# Fitting a nanobody to a BolA family transcriptional regulator

This site on a BolA family transcriptional regulator posed a mixed chemical problem. Helices, a loop and a strand edge placed hydrophobic side chains beside histidines and exposed backbone, so a binder had to cover nonpolar surface while satisfying nearby hydrogen bonds. All structures and binding outcomes here were computed, not measured.

Target sequence: MSMRERIQTALGALEPQHLEVLDESHMHSRGLETHFKAVVVSPLFAGLNAVKRHQKVYATLGELMGQFHALALHTYTPEEWAEQGAAPDSPTCRGGSKHDH

Starting nanobody: EVQLVESGGGLVQPGRSLTLSCAASGFTISGHATGWYRQAPGKQRELVAAIIEGFTHYADSVKGRFTISRDNAKNSIYLQMNSLRPEDTALYYCALEKERYWATRPEDYDYWGQGTQVTVSS

A model of the two together, with the target as the first chain:
Amino acid sequence: MSMRERIQTALGALEPQHLEVLDESHMHSRGLETHFKAVVVSPLFAGLNAVKRHQKVYATLGELMGQFHALALHTYTPEEWAEQGAAPDSPTCRGGSKHDH
Amino acid sequence: EVQLVESGGGLVQPGRSLTLSCAASGFTISGHATGWYRQAPGKQRELVAAIIEGFTHYADSVKGRFTISRDNAKNSIYLQMNSLRPEDTALYYCALEKERYWATRPEDYDYWGQGTQVTVSS
């Protein structure tokens, strides 16, 4: 099982509605699986500020935290994610909208 | 400007203890990965311990003997070193990661102190 898959499996304990784990090891001389980015959308983050959300992620990963070199976190509640991802930002999902800047 | 200033190094006998301190200025360390690295002559800089938001990680060679801690009110990081051995002799650096990433490799840390020397005489 790859490190990406191990991280993804572990983060399942946060009951995410959306979860992305990306291997961003492009900064490695030998291409080892060492640098990751996680986008975690979980209802368990409701009422928590960013610090508390990250603490919950770190605790969930536990000993895995020492088995790779870097982790970037982006954490959202489902409501925050819906605003960000479902917003039509480009547009504003209004068929024929004038918002295209 | 961001500055990290280490202190507490010195010459000690094997089996003794030292506490290293690192005071950060120009940057609030809360929420960021911070750590201690060391470099012995002729060797590469290596991780000793790292901490982020209460989570700690230690190199196998120091686990059980060294303890990293952080005091956010003093914007400072500490390394308690117990049961010191000659192989712990090195220049000890404090490091800070600026993007709130958990990181364990020196190339992923952005700010570094000048280092404080620890010498454990055999």

Numbering ran sequentially along each chain, without an antibody scheme. Each candidate was made from, and compared with, the best design so far, called the reference.

## Candidate 1: W102Y

In the binder's CDR3, W102 lay against target M65, hydrogen-bonded to its backbone, and paired backbone to backbone with target L71. The read on W102Y was a large predicted loss in affinity.

No reliable binding geometry emerged. Tyrosine, although aromatic, probably could not reproduce the indole's shape and hydrogen-bond placement.

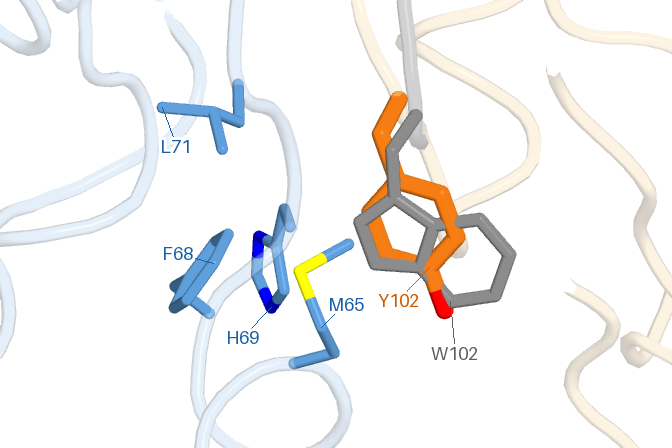
W102Y near target M65, F68, H69 and L71, with the old side chain gray, the new one orange and target residues blue. Dashes in these pictures mark polar contacts in a single prediction; the text goes by what most predictions agree on, which may be fewer bonds.

## Candidate 2: E53D/T104I

E53 in CDR2 rested against target Q55 and Y58, while T104 in CDR3 hydrogen-bonded to the backbone of target F68 and H69. The predicted binding verdict was favorable, and this candidate became the reference.

D53 touched target V51 and hydrogen-bonded to target H54 and, through its own backbone, Q55. I104 gave up threonine's side-chain bonds but kept the backbone pairing with target H69, and nestled against that residue and G66. The shorter acid may have suited the helix, and isoleucine may have buried more surface, but neither was tested alone.

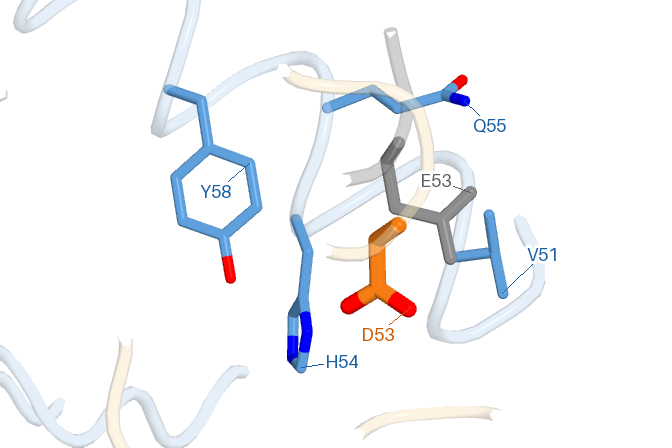
E53D beside target V51, H54, Q55 and Y58.

## Candidate 3: D53L/E97S/D108E

Binder D53 engaged target V51, H54 and Q55. In CDR3, E97 had no consistent partner, and D108 hydrogen-bonded to target H35. Predicted affinity was severely compromised.

The complex could not be modelled with confidence. Leucine's inability to hydrogen-bond to target H54 offered one explanation, though the other substitutions could have contributed.

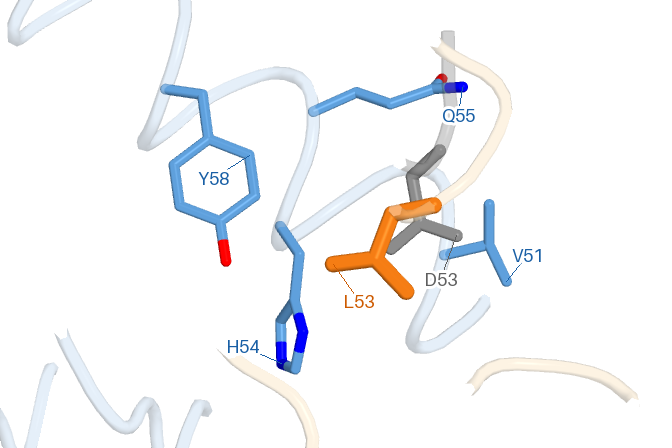
D53L with target V51, H54, Q55 and Y58.

## Candidate 4: I52R

I52 in CDR2 leaned on Y58 in a target helix. Against the reference, the I52R variant had far lower computed affinity.

Its placement was uncertain. In this sequence background, a long, charged side chain was apparently a poor exchange for a compact hydrophobic contact.

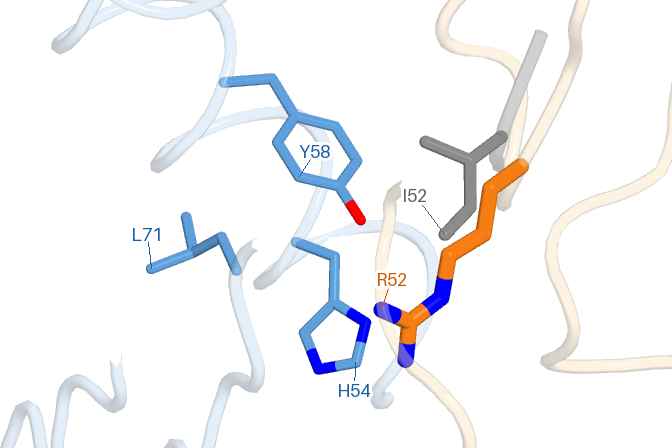
I52R near target H54, Y58 and L71.

## Candidate 5: F55Y/W102P/R105T

F55 in CDR2 covered target Y58 and M65. In CDR3, W102 held target M65 and L71, while R105 hydrogen-bonded to target H69 and lay against the like-charged target R30. With these substitutions, predicted binding went down sharply.

No convincing pose was found. Proline lacks both an indole and a backbone NH, making W102P a plausible but unproven cause.

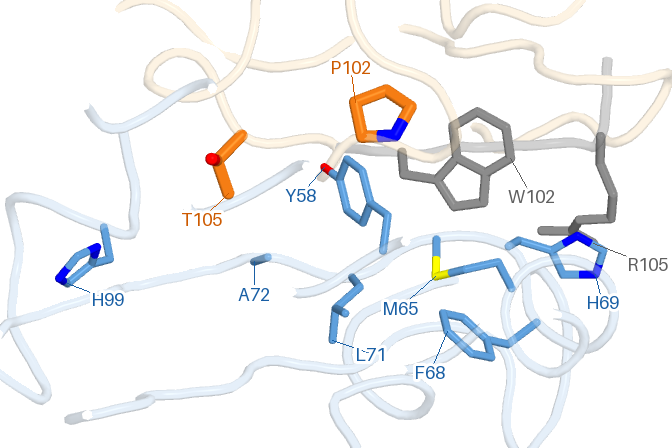
W102P and R105T amid target residues including M65, H69 and L71.

## Candidate 6: F55Y/W102S/D108R

This set altered binder F55 and W102, which both touched target M65, and binder D108, the partner of target H35. The computed reading was a steep loss in affinity.

The binding mode was unresolved. Serine may have left the indole's space empty, and charge reversal may have disturbed the histidine contact, but the three effects were inseparable.

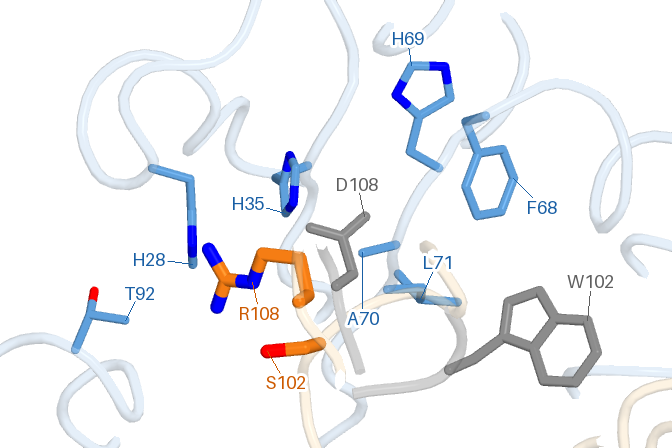
W102S and D108R laid onto the earlier design's pose, near target H35, H69 and L71.

## Candidate 7: Y101R

Y101 in CDR3 hydrogen-bonded to target E24 and lay along target strand residues L71 and A72. For Y101R, the modelled verdict on binding was favorable, and it was carried forward.

R101 touched only target A72, so the contacts did not explain the gain. Longer-range attraction to target E24 was conceivable, but no salt bridge appeared.

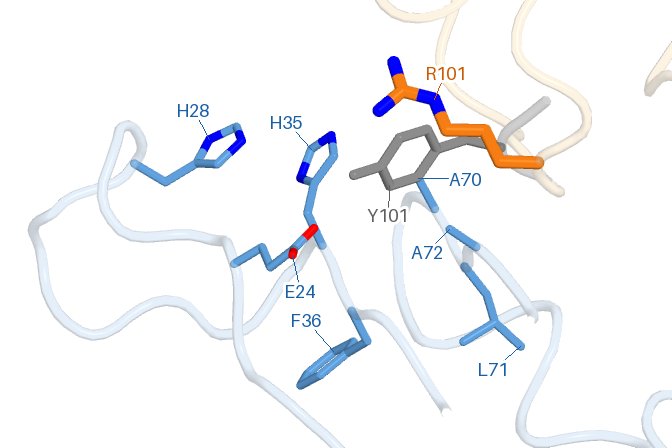
Y101R with target residues including E24, A70, L71 and A72.

## Candidate 8: W102H/A103T/I104S

In this CDR3 stretch, W102 and I104 paired with the backbone of target L71 and H69, and A103 grazed target H69 and A70. Expected affinity was badly compromised.

No dependable interface remained to inspect. Smaller, more polar side chains at binder positions 102 and 104 probably removed packing that supported the backbone pairing.

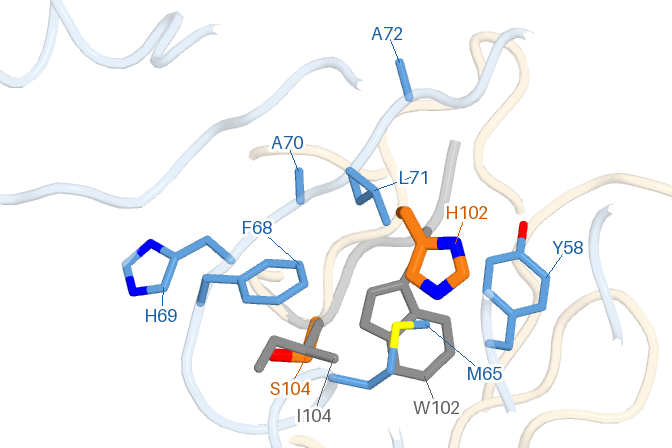
W102H and I104S overlaid on the earlier design's pose, beside target M65, H69 and L71.

## Candidate 9: A33I/I52R

A33 in CDR1 made no lasting target contact, and binder I52 still rested on target Y58. The variant's predicted affinity was far below that of the reference.

Its orientation was unsettled. Extra bulk at binder position 33 seemed insufficient to accommodate the arginine.

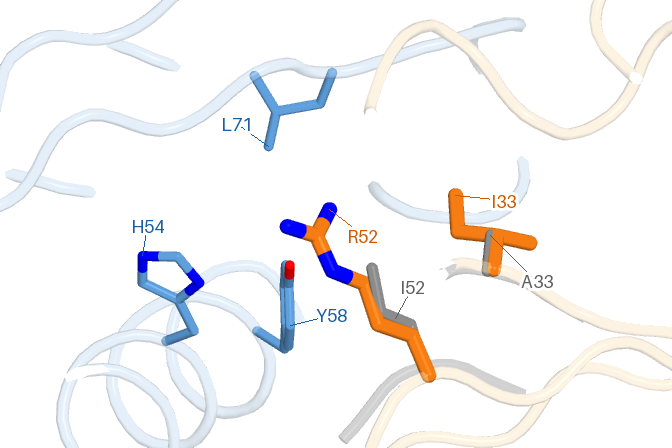
I52R and A33I placed on the earlier design's pose, with target H54, Y58 and L71.

## Candidate 10: A103F/R105Y/D108L

Binder A103 brushed target H69 and A70, while binder R105 and D108 hydrogen-bonded to target H69 and H35, respectively. Making these substitutions sent modelled binding steeply down.

The pose was too doubtful to interpret. Losing the charged partners of both histidines could have mattered, as could crowding by phenylalanine.

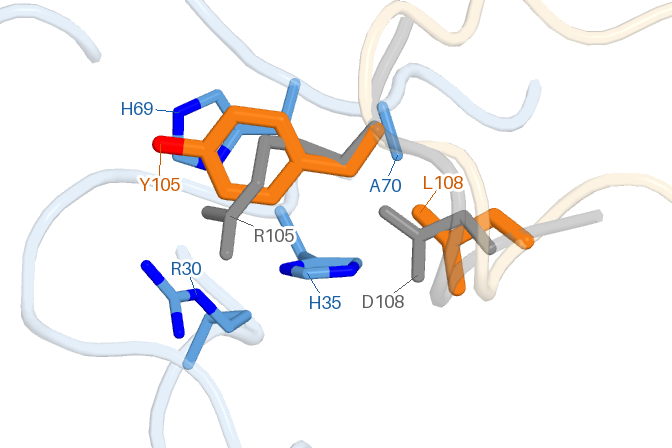
R105Y and D108L near target R30, H35, H69 and A70.

## Candidate 11: D53L/I104S

In the reference, binder D53 contacted target V51, Q55 and Y58, and binder I104 sat against target G66 and H69. The prediction read as a major loss in affinity.

No clear arrangement was obtained. Reversing the polarity of both positions plausibly mismatched each with its surroundings, although either could have dominated.

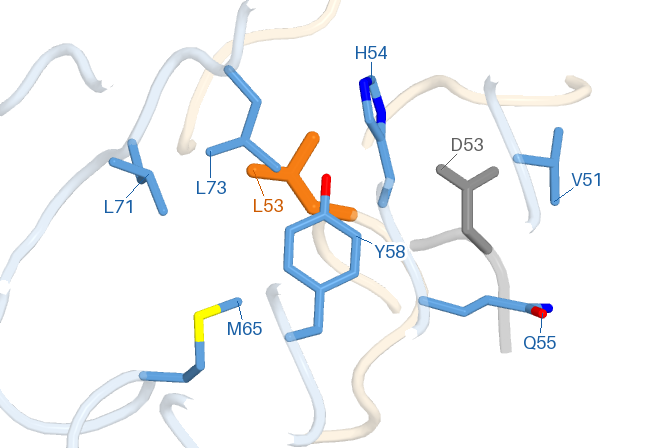
D53L superposed on the earlier design's pose, near target V51, H54, Q55 and Y58.

## Candidate 12: A33I/I52R/R100E

Binder I52 touched target Y58, whereas neither A33 in CDR1 nor R100 in CDR3 had a persistent target partner. The computed binding verdict was favorable, and all three substitutions entered the reference.

R52 hydrogen-bonded to target Y58, while binder I33 and E100 made no regular contact. Elsewhere, binder D53 regained a hydrogen bond to target H54, and binder W102 now also reached target Y58.

Only R100E distinguished this design from candidate 9, so it accounted for the reversal in this background. It may have offset the added positive charge or shifted CDR3. Whether it would help alone remained unknown.

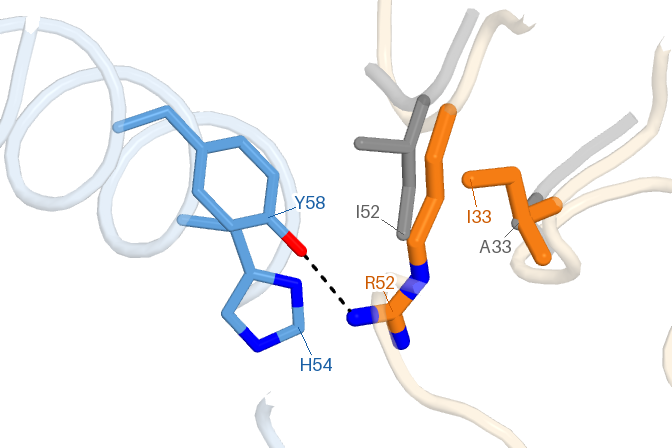
I52R and A33I with target H54 and Y58.

## Candidate 13: F55Q

Binder F55 spanned the target's helical residues Y58 and M65. With glutamine there, predicted affinity was heavily compromised.

The nanobody could not be placed reliably. A flexible polar amide was probably a poor replacement for a flat ring over this hydrophobic patch.

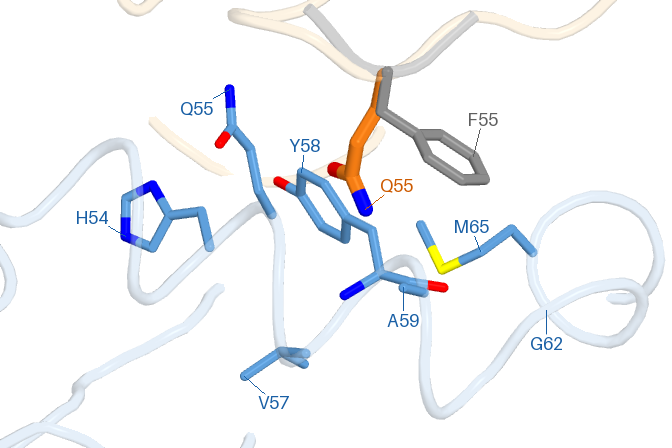
F55Q mapped onto the earlier design's pose, near target Y58, G62 and M65.

## Candidate 14: G54A

G54 in CDR2 made only glancing contact with target Q55. Relative to the reference, the alanine variant's expected affinity was much lower.

A54 still skimmed that residue, and binder R52 gained packing against target Y58, but binder D53 lost its hydrogen bonds to target H54 and Q55. Glycine probably permitted a loop shape that positioned its neighbor.

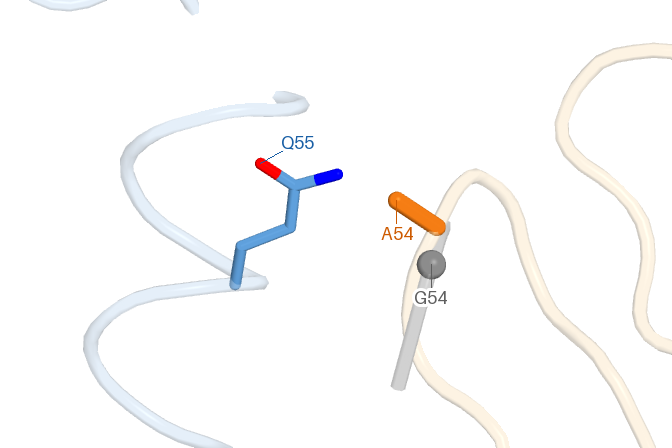
G54A beside target Q55.

## Candidate 15: R52H/I104E/R105N

Binder R52 hydrogen-bonded to target Y58, and binder I104 and R105 both held target H69. Once all three were replaced, computed binding dropped a long way.

No trustworthy complex resulted. The shorter replacements for arginine may have fallen short of their partners, and glutamate may have been costly to bury.

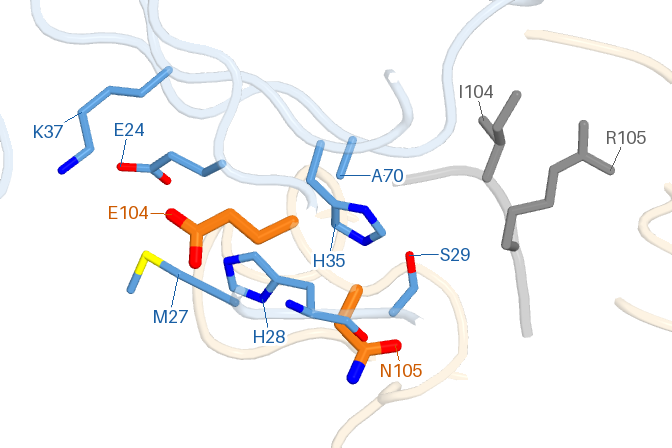
I104E and R105N set on the earlier design's pose, with target residues including H28, H35 and A70.

## Candidate 16: R52I/D53L/W102F

Binder R52, D53 and W102 hydrogen-bonded to target Y58, H54 and the M65 backbone, respectively. The read on this combination was a large predicted loss in affinity.

Its contacts could not be assigned with confidence. None of the new side chains could form hydrogen bonds, which probably contributed.

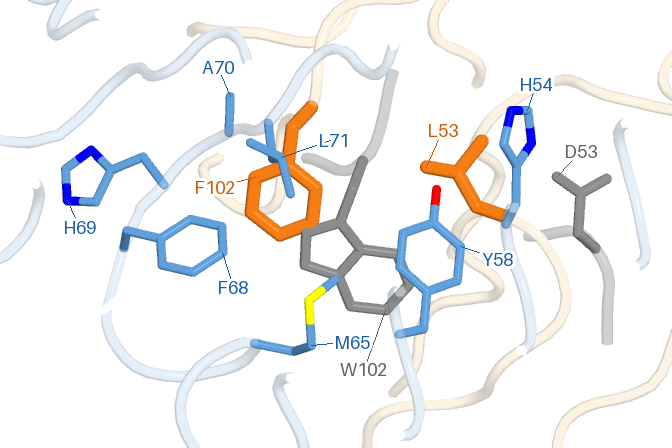
W102F and D53L near target H54, Y58, M65 and L71.

## The resulting design

Candidate 12 was the best overall, carrying A33I/I52R/E53D/R100E/Y101R/T104I. Its predicted binding was far better than that of the start, and its interface was modelled with confidence.

Final sequence: EVQLVESGGGLVQPGRSLTLSCAASGFTISGHITGWYRQAPGKQRELVAAIRDGFTHYADSVKGRFTISRDNAKNSIYLQMNSLRPEDTALYYCALEKEERWAIRPEDYDYWGQGTQVTVSS

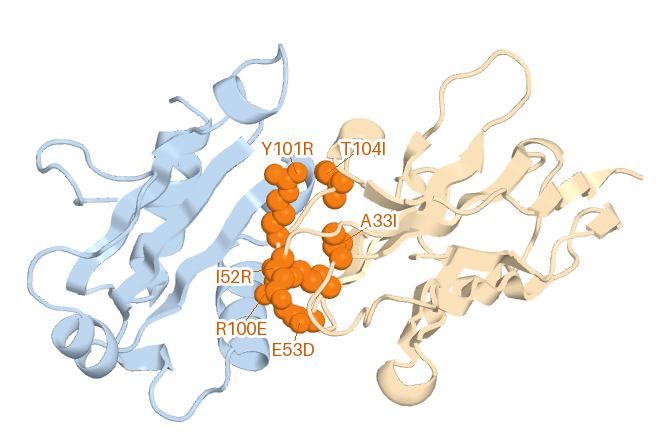
The whole final complex, with the target pale blue, the binder pale orange and side chains that differ from the start as orange spheres.

## What the predictions favored

Against the target's helices, the predictions favored a CDR2 with a short acid at 53 for target H54, glycine at 54, and phenylalanine at 55 over target Y58 and M65. Binder position 52 met target Y58 with isoleucine or arginine, but arginine was favored only alongside A33I/R100E.

Along the target's loop and strand edge, they favored CDR3 backbone pairing with target H69 and L71, supported by tryptophan at 102 and hydrophobic isoleucine at 104. Arginine was preferred to tyrosine at 101. Binder R105 and D108 supplied hydrogen bonds to target H69 and H35, though neither was varied alone.

The clearest changes to avoid were W102Y, F55Q and G54A, each strongly disfavored by itself. Every other candidate that replaced binder W102, or placed leucine at 53 or serine or glutamate at 104, also fared poorly in the predictions, although accompanying substitutions blurred the cause.